# Antibody Fv variants against an HTH arsR-type domain-containing protein

The target is an HTH arsR-type domain-containing protein from Bacillota.

Target sequence: MNDHKSFQTCVKIYKALGEPTRLRIVQLLGRHGELSCMELLERLQLSAGSTVSHHLRLLLDCDLLALRKEGTYHYYSLQEQMLRQYAPAIAPDHGETEPTGG

Starting Fv, with heavy (HC) and light (LC) chains each numbered sequentially: VH: QVQLVQSGAEVKKPGASVKVSCKAFGYTSTDDNVHWVRQAPGQGLEWVGWIDPDSGETNYAQKFQGRVTMTRDTSISTAYMELSRLRSDDTAVYYCARTDVFIDAIDIWGQGTMVTVSS VL: DIQMTQSPSSVSASVGDRVTIACRASESIKFDLNWYQQRPGKAPQLLIYAASFLHSGVPSRFSGSGSGTDFTLTINSLQPEDFATYYCQQMMDNPMTFGGGTKLEIK

Backbone model:
Amino acid sequence: MNDHKSFQTCVKIYKALGEPTRLRIVQLLGRHGELSCMELLERLQLSAGSTVSHHLRLLLDCDLLALRKEGTYHYYSLQEQMLRQYAPAIAPDHGETEPTGG
Amino acid sequence: QVQLVQSGAEVKKPGASVKVSCKAFGYTSTDDNVHWVRQAPGQGLEWVGWIDPDSGETNYAQKFQGRVTMTRDTSISTAYMELSRLRSDDTAVYYCARTDVFIDAIDIWGQGTMVTVSS
Amino acid sequence: DIQMTQSPSSVSASVGDRVTIACRASESIKFDLNWYQQRPGKAPQLLIYAASFLHSGVPSRFSGSGSGTDFTLTINSLQPEDFATYYCQQMMDNPMTFGGGTKLEIK
């Protein structure tokens, strides 16, 4: 947090994490490593009218997620280094064996 | 917002080829698959195939295998579909379309290119 | 290939009516089913993805349901702009396939 750019990045990350669905996405990716959009939808059990694309876009825009393409599907993973740097209190403690993906 | 702009209408004779272009504007499009979908007059939607603009990988519906070639030029954000050995039942509007990477669904469509095959 | 069967092929309805359109897949596609609206002379527009999720900007009178092989699009309280053709589409497996369409006409 030593320059203007780092401060603005921190603001974006905390705004992105300040929403229950986005926190749940972070928790799911921390636990599972890598999930597709369809796998996230299945696990989140969102109601009709929810916009998962909005949530994923916000998390990607602040570099909390990484994206990998395979065929027609996109797979999301948590950029844990970014989370540990800017929001360590929210970063999952991965005492479990979930080192796959990103 | 991504916008897809296609090349203009074409009139072709049976046996000829047609090459339709699809240019992306407003956002980088090199990481989404580009789908091609056609619609004959008064008929439903028919998937032709897709191209991955990053890798050049393609997947074609079996009906078009051997007659369709999809290519791209990433330097100008443009995808192409070429259909050869045209016949009258290839008369259709040809759409290019892209997936939204966040929902894995086709959501941005070009305006369509009418291809008329007549003798 | 996964075949998508829509019914009915056409329906006549009045403004304010509720309309239900069915789509059946020849094998399970879980919930990887999209719905599109196409107005005459226009490109299709995405209404619903993953069987039940409204695309951005789509009015709440549209809803989708189903999983596996049987899916439904419901339009509550039809508006004049809803008279169009509707297509279901699976993205589970190549080739991507569409239903035959349902034309919604004013009565």

All structures here, and every call on whether binding strengthens, weakens or holds, are computed rather than measured.

1. Introduced into the starting Fv, HC F102W gives a predicted affinity that is severely compromised. HC Phe102, in CDR-H3, lies against Ser53, Leu56, Arg57 and Leu60 on a target helix and Tyr76 on a strand. With tryptophan, the complex cannot be modelled reliably. The indole may be too large for this site, and the starting Fv remains the working design.

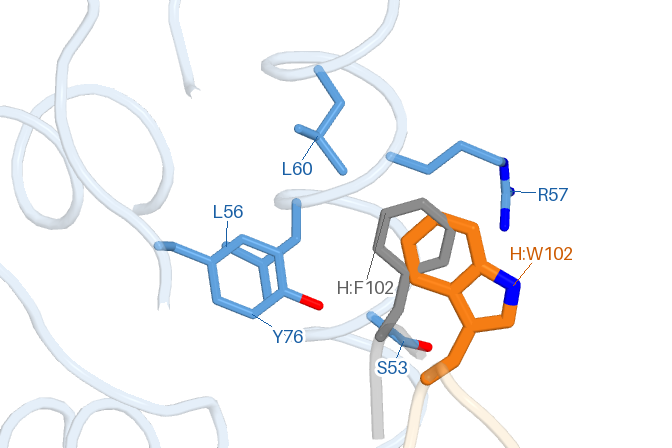
HC F102W beside target Ser53, Leu56, Arg57, Leu60 and Tyr76, with the old side chain in gray, the new one in orange and target residues in blue. These views use one predicted model apiece and draw its polar contacts as dashes; some don't hold up in repeat predictions, and the text doesn't count them.

2. Variant LC F31I has a much higher predicted affinity than the working design. In CDR-L1, the phenylalanine rests on target Met38, Leu41 and Glu42, and isoleucine keeps Met38 and Glu42. Elsewhere, LC Asp32 settles against target Tyr73 and LC Leu54 gains a main-chain hydrogen bond with target Ala48, while HC Val101 leaves target Leu67. The smaller hydrophobe probably lets the light chain seat better. The substitution is carried forward.

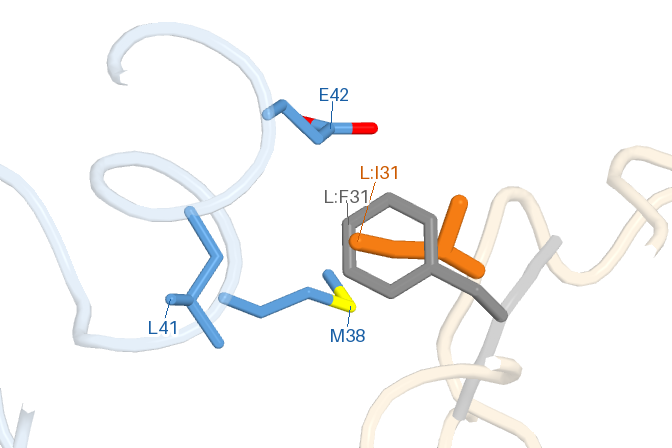
LC F31I with target Met38, Leu41 and Glu42.

3. HC T99L is predicted to strongly disfavor complex formation. HC Thr99, at the start of CDR-H3, has no consistent contact with the target, and the variant yields no trustworthy binding geometry, so contacts do not explain the loss. An effect on the loop's shape is possible. Threonine stays.

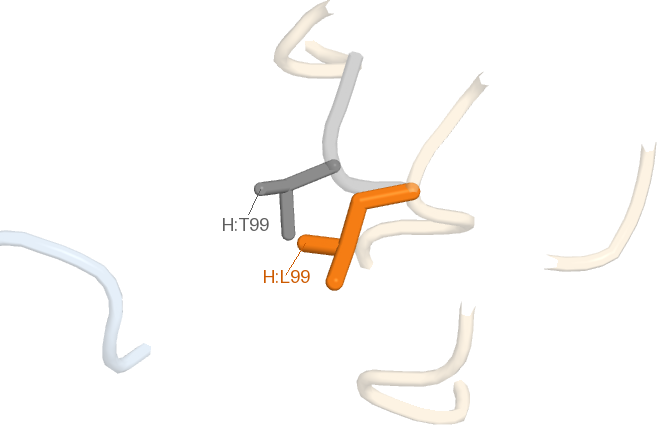
HC T99L, with no target residue near enough to be drawn.

4. Built from the working design, the HC F102P variant is modelled as the weaker binder. Proline still meets target Ser53, Leu56 and Arg57, and its backbone hydrogen-bonds to Tyr76, but it falls short of Leu60. HC Asp100 gains a salt bridge to target Arg57 and HC Asp104 leans on target His74, whereas LC Phe53 and LC Leu54 both let go of target Ala48. The gains apparently do not cover the losses, and phenylalanine is retained.

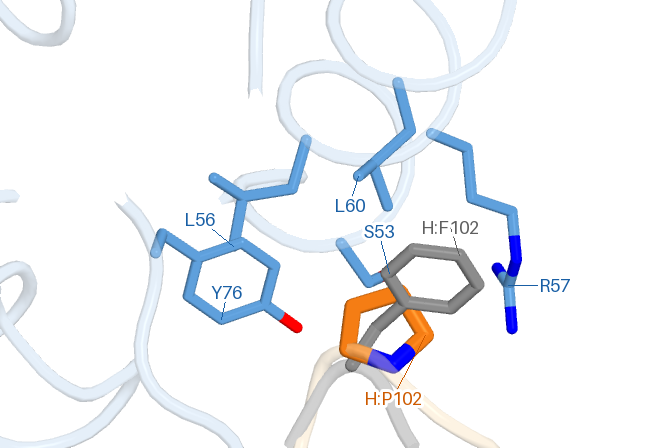
HC F102P with target Ser53, Leu56, Arg57, Leu60 and Tyr76.

5. As a result of LC I31R, predicted affinity decreases sharply. Isoleucine sits snugly on target Met38 and Glu42, while arginine only grazes them and forms no salt bridge with the glutamate. The contacts of LC Phe53 and LC Leu54 with target Ala48 also disappear. This position seems to need compact nonpolar packing despite the nearby negative charge, so isoleucine stays.

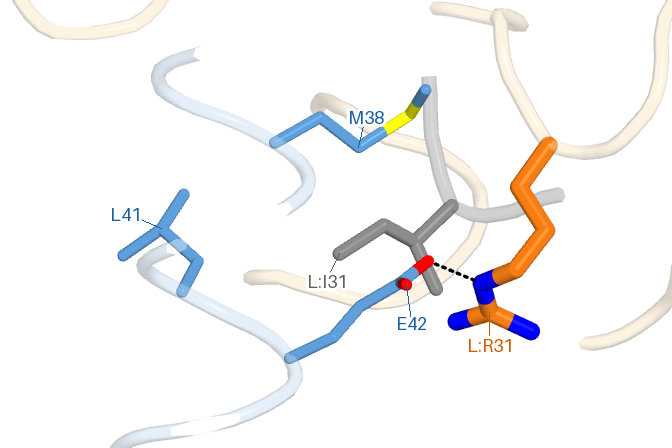
LC I31R with target Met38, Leu41 and Glu42.

6. Introduced into the binder, LC K30R gives an improved predicted affinity. The CDR-L1 lysine only brushes target Glu42. Arginine lies along target Met38 and forms salt bridges with Glu39 and Glu42, and LC Phe53 picks up target Ser47. The broad guanidinium group can engage neighboring carboxylates, which plausibly outweighs its closeness to the positive charge of target Arg43. This variant becomes the working design.

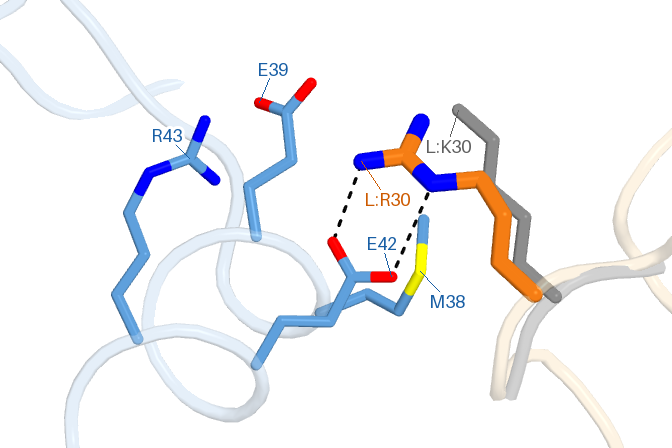
LC K30R with target Met38, Glu39, Glu42 and Arg43.

7. For variant HC F102Y + HC I103V + LC R30P, computed affinity is far lower than for the working design. HC Tyr102 keeps the contacts along the target helix, trading packing against target Tyr76 for a hydrogen bond from its own backbone, and HC Val103 sits closer to target Cys37 and Ser53. LC Pro30 gives up the salt bridges and target Met38, while LC Phe53 loses target Ser47 and LC Leu54 its bond to target Ala48. Removing the arginine is a plausible cause, but the substitutions are not separated here. None is kept.

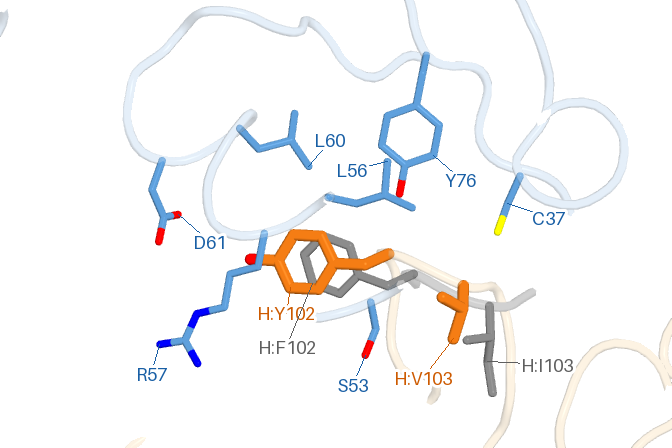
HC F102Y + HC I103V with target Cys37, Ser53, Leu56, Arg57, Leu60, Asp61 and Tyr76.

8. LC R30S + LC Y49E + LC L54F is expected to heavily disfavor complex formation. All the replaced residues touch the target: LC Arg30 pairs with its Glu39 and Glu42, framework LC Tyr49 rests on its Leu41, and LC Leu54 in CDR-L2 bonds to its Ala48 backbone. No dependable complex emerges for the variant. Losing salt bridges and placing a carboxylate beside a leucine could both hurt, though the blame cannot be divided. The working design is unchanged.

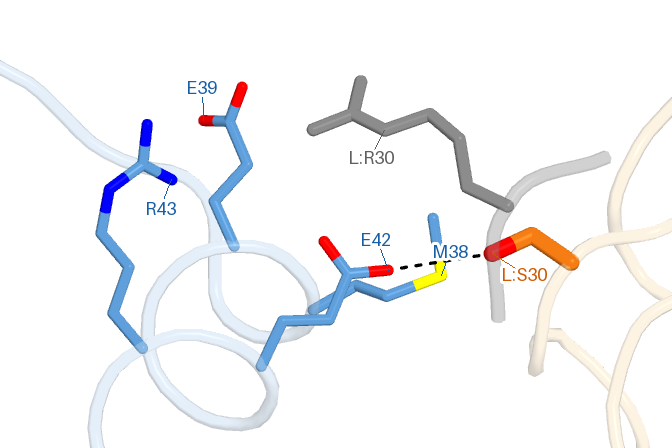
LC R30S with target Met38, Glu39, Glu42 and Arg43.

9. Made from the working design, the HC D52F + HC I103V + LC Y49R variant is predicted to be much the weaker binder. Beforehand, HC Asp52 in CDR-H2 forms a salt bridge with target Lys69, HC Ile103 skims target Cys37 and Ser53, and LC Tyr49 covers target Leu41. The variant's placement is too uncertain to read contacts from. Phenylalanine cannot keep the ion pair and arginine is an unlikely partner for leucine, but neither effect is isolated. The set is dropped.

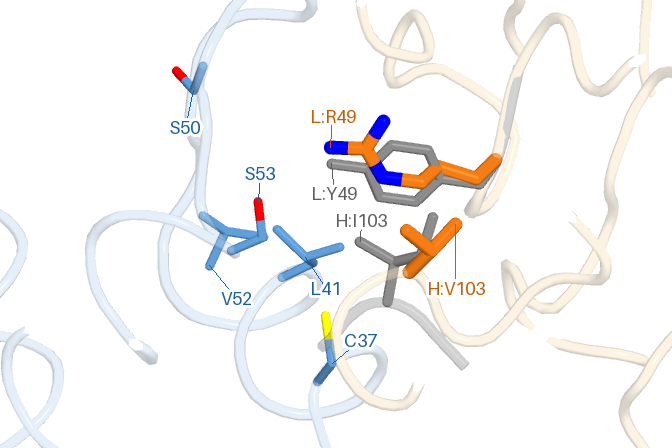
LC Y49R + HC I103V, laid onto the working design's pose, with target Cys37, Leu41, Ser50, Val52 and Ser53.

10. With LC Y49N, modelled affinity falls steeply. The short, polar asparagine hardly reaches target Leu41, where the tyrosine was well seated. Nearby, LC Phe53 comes off target Ser47 and Ala48, and LC Leu54 loses its main-chain bond. This suggests that the framework ring both covers the leucine and helps hold CDR-L2 against the target loop. Tyrosine is retained.

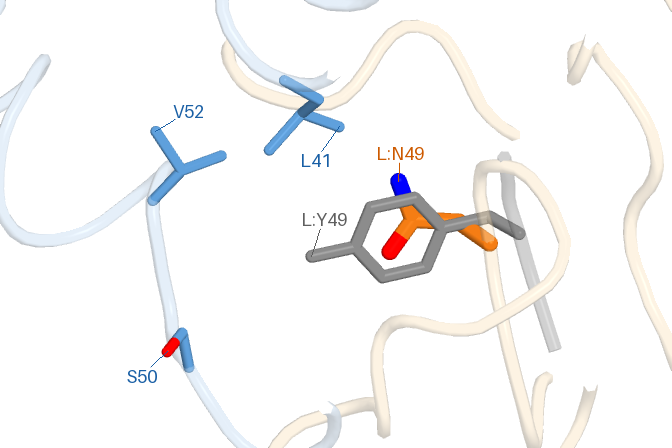
LC Y49N with target Leu41, Ser50 and Val52.

11. Introduced into a binder that now carries LC Arg30, HC T99L gives a compromised predicted affinity. Threonine makes no steady target contact, and leucine adds only glancing ones with target Thr72 and His74. These do not account for the decline. As in variant 3, the larger side chain may disturb the base of CDR-H3, and it is not adopted.

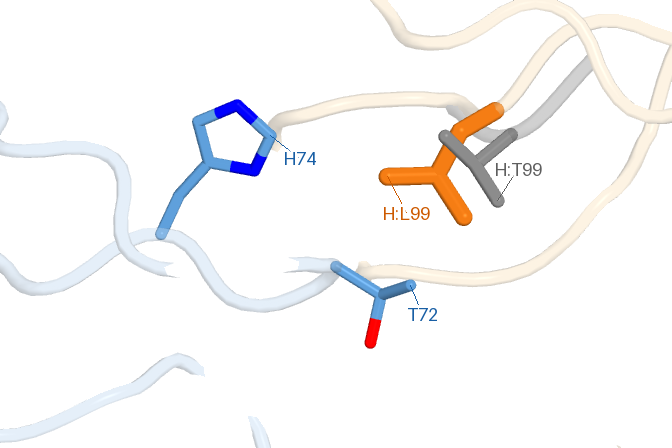
HC T99L with target Thr72 and His74.

12. Variant HC F102E has a lower computed affinity than the working design. Glutamate keeps target Arg57 and Leu60 and bonds to Tyr76 through its own backbone, but the ring's packing against target Ser53, Leu56 and Tyr76 is gone. HC Ile103 moves onto target Ser53, LC Phe53 shifts from target Ser47 and Ala48 to Ser50, and LC Leu54 meets target Gly49. No salt bridge forms with target Arg57, so the charge seems to offer little in exchange for the aromatic surface. Phenylalanine stays.

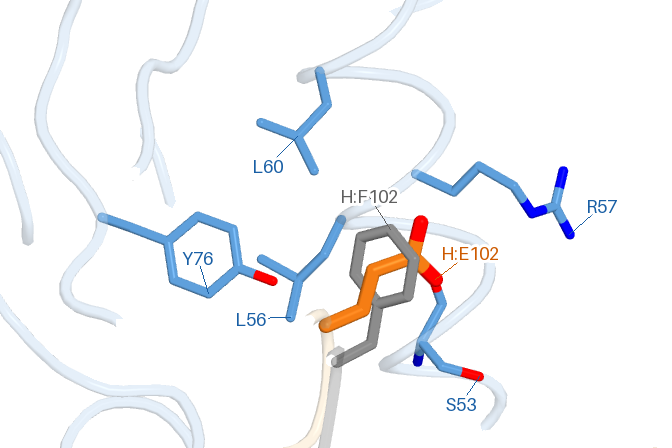
HC F102E with target Ser53, Leu56, Arg57, Leu60 and Tyr76.

13. HC I103H is predicted to leave complex formation essentially unaffected. Isoleucine lightly touches target Cys37 and Ser53, and histidine sits more firmly on the cysteine. HC Phe102 gains a backbone hydrogen bond to target Tyr76, and HC Asp104 and LC Met91 add packing with target His74 and Tyr73, respectively, but HC Trp50 leaves target Thr72. The changes appear to cancel, and the working design keeps isoleucine.

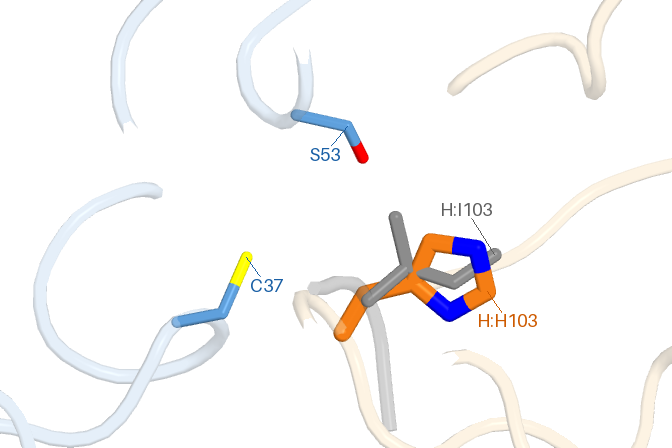
HC I103H with target Cys37 and Ser53.

14. Built from the working design, the HC V101M + LC S52R + LC M91N variant is modelled as the stronger binder. HC Met101 lies against target His74, as valine does, and its backbone hydrogen-bonds to target His74 and Tyr76. In CDR-L2, LC Ser52 scarcely reaches target Ala48, whereas arginine hydrogen-bonds to the backbone of target Leu46. In CDR-L3, LC Asn91 preserves the bond from its main chain to target Tyr73. The added hydrogen bonds may explain the gain, though no single substitution can be credited. All three are carried forward.

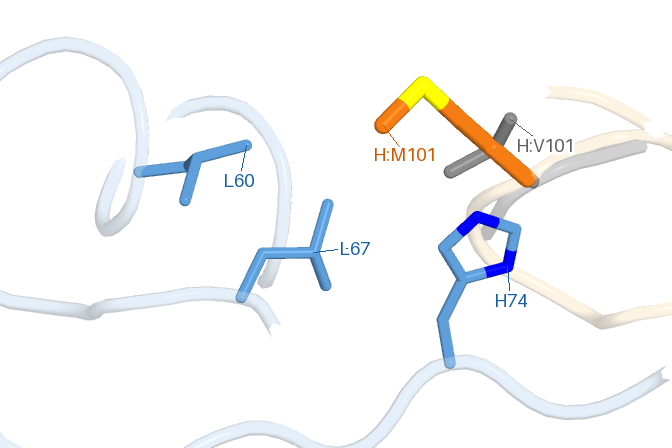
HC V101M with target Leu60, Leu67 and His74.

15. After LC F53Y, predicted affinity holds about level. This CDR-L2 phenylalanine spans target Leu41, Leu46, Ser47 and Ala48. Tyrosine gives up the serine and adds a hydrogen bond to the target Leu46 backbone, while HC Met101 loses its packing with target His74. The hydroxyl seems tolerated without net benefit, perhaps because its new bond replaces one with water. Phenylalanine remains.

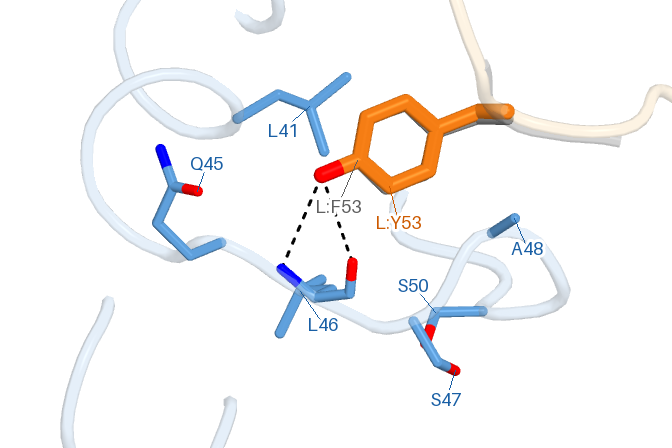
LC F53Y with target Leu41, Gln45, Leu46, Ser47, Ala48 and Ser50.

16. Placed in the working design, LC I31V gives a reduced predicted affinity. Isoleucine here contacts target Met38, Leu41 and Glu42, while valine, one carbon smaller, keeps only the glutamate. Taken with phenylalanine and arginine at this position, that suggests a narrow preference for a medium-sized hydrophobe. Isoleucine is kept.

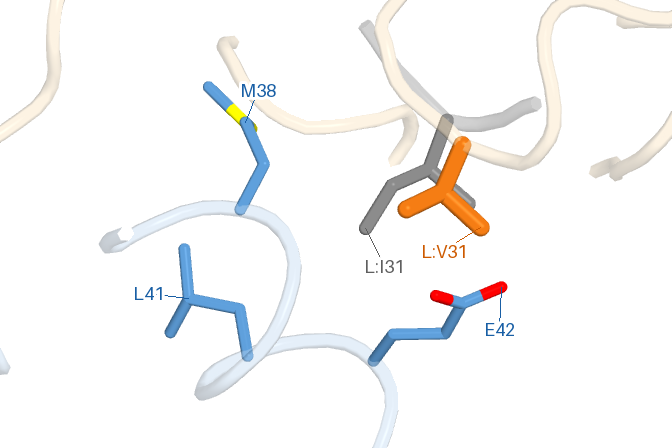
LC I31V with target Met38, Leu41 and Glu42.

The best design overall is variant 14, which carries HC V101M + LC K30R + LC F31I + LC S52R + LC M91N. Its interface is modelled with confidence, and it is predicted to bind far better than the starting Fv.

Final sequence: VH: QVQLVQSGAEVKKPGASVKVSCKAFGYTSTDDNVHWVRQAPGQGLEWVGWIDPDSGETNYAQKFQGRVTMTRDTSISTAYMELSRLRSDDTAVYYCARTDMFIDAIDIWGQGTMVTVSS VL: DIQMTQSPSSVSASVGDRVTIACRASESIRIDLNWYQQRPGKAPQLLIYAARFLHSGVPSRFSGSGSGTDFTLTINSLQPEDFATYYCQQNMDNPMTFGGGTKLEIK

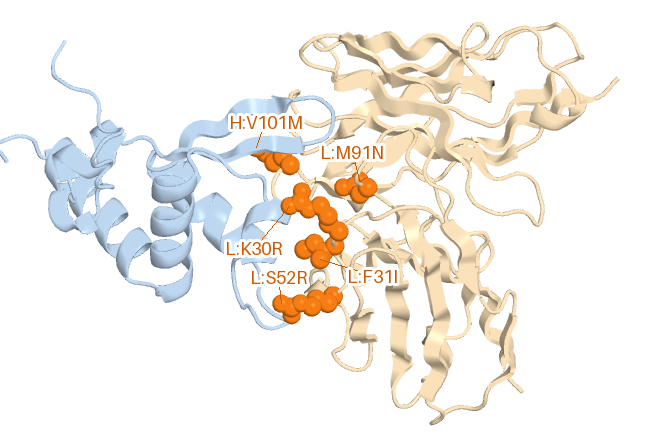
The whole final complex, with the target in pale blue, the binder in pale orange and side chains that differ from the start as orange spheres.

Against the target helix bearing Met38, Leu41 and Glu42, the predictions favor isoleucine at LC 31 for nonpolar packing, arginine at LC 30 to pair with the glutamate, and tyrosine at LC 49 over the leucine. Along the target loop from Leu46 to Ala48, they accept phenylalanine or tyrosine at LC 53 and favor keeping the LC Leu54 main-chain bond, which several weaker variants lose. LC Arg52, LC Asn91 and HC Met101 are favored as a set.

On the heavy chain, the predictions prefer phenylalanine at HC 102, against the target helix from Ser53 to Leu60, while HC 103 takes isoleucine or histidine. The modelled interface also retains polar contacts that are never tested singly: HC Asp31, HC Asn33 and HC Asp52 with target Lys69, HC Asp104 with target His74, and LC Asp32 with target Tyr73. The predictions argue against tryptophan, proline or glutamate at HC 102, leucine at HC 99, asparagine at LC 49, and replacing LC Ile31 with a bulkier, shorter or positively charged side chain.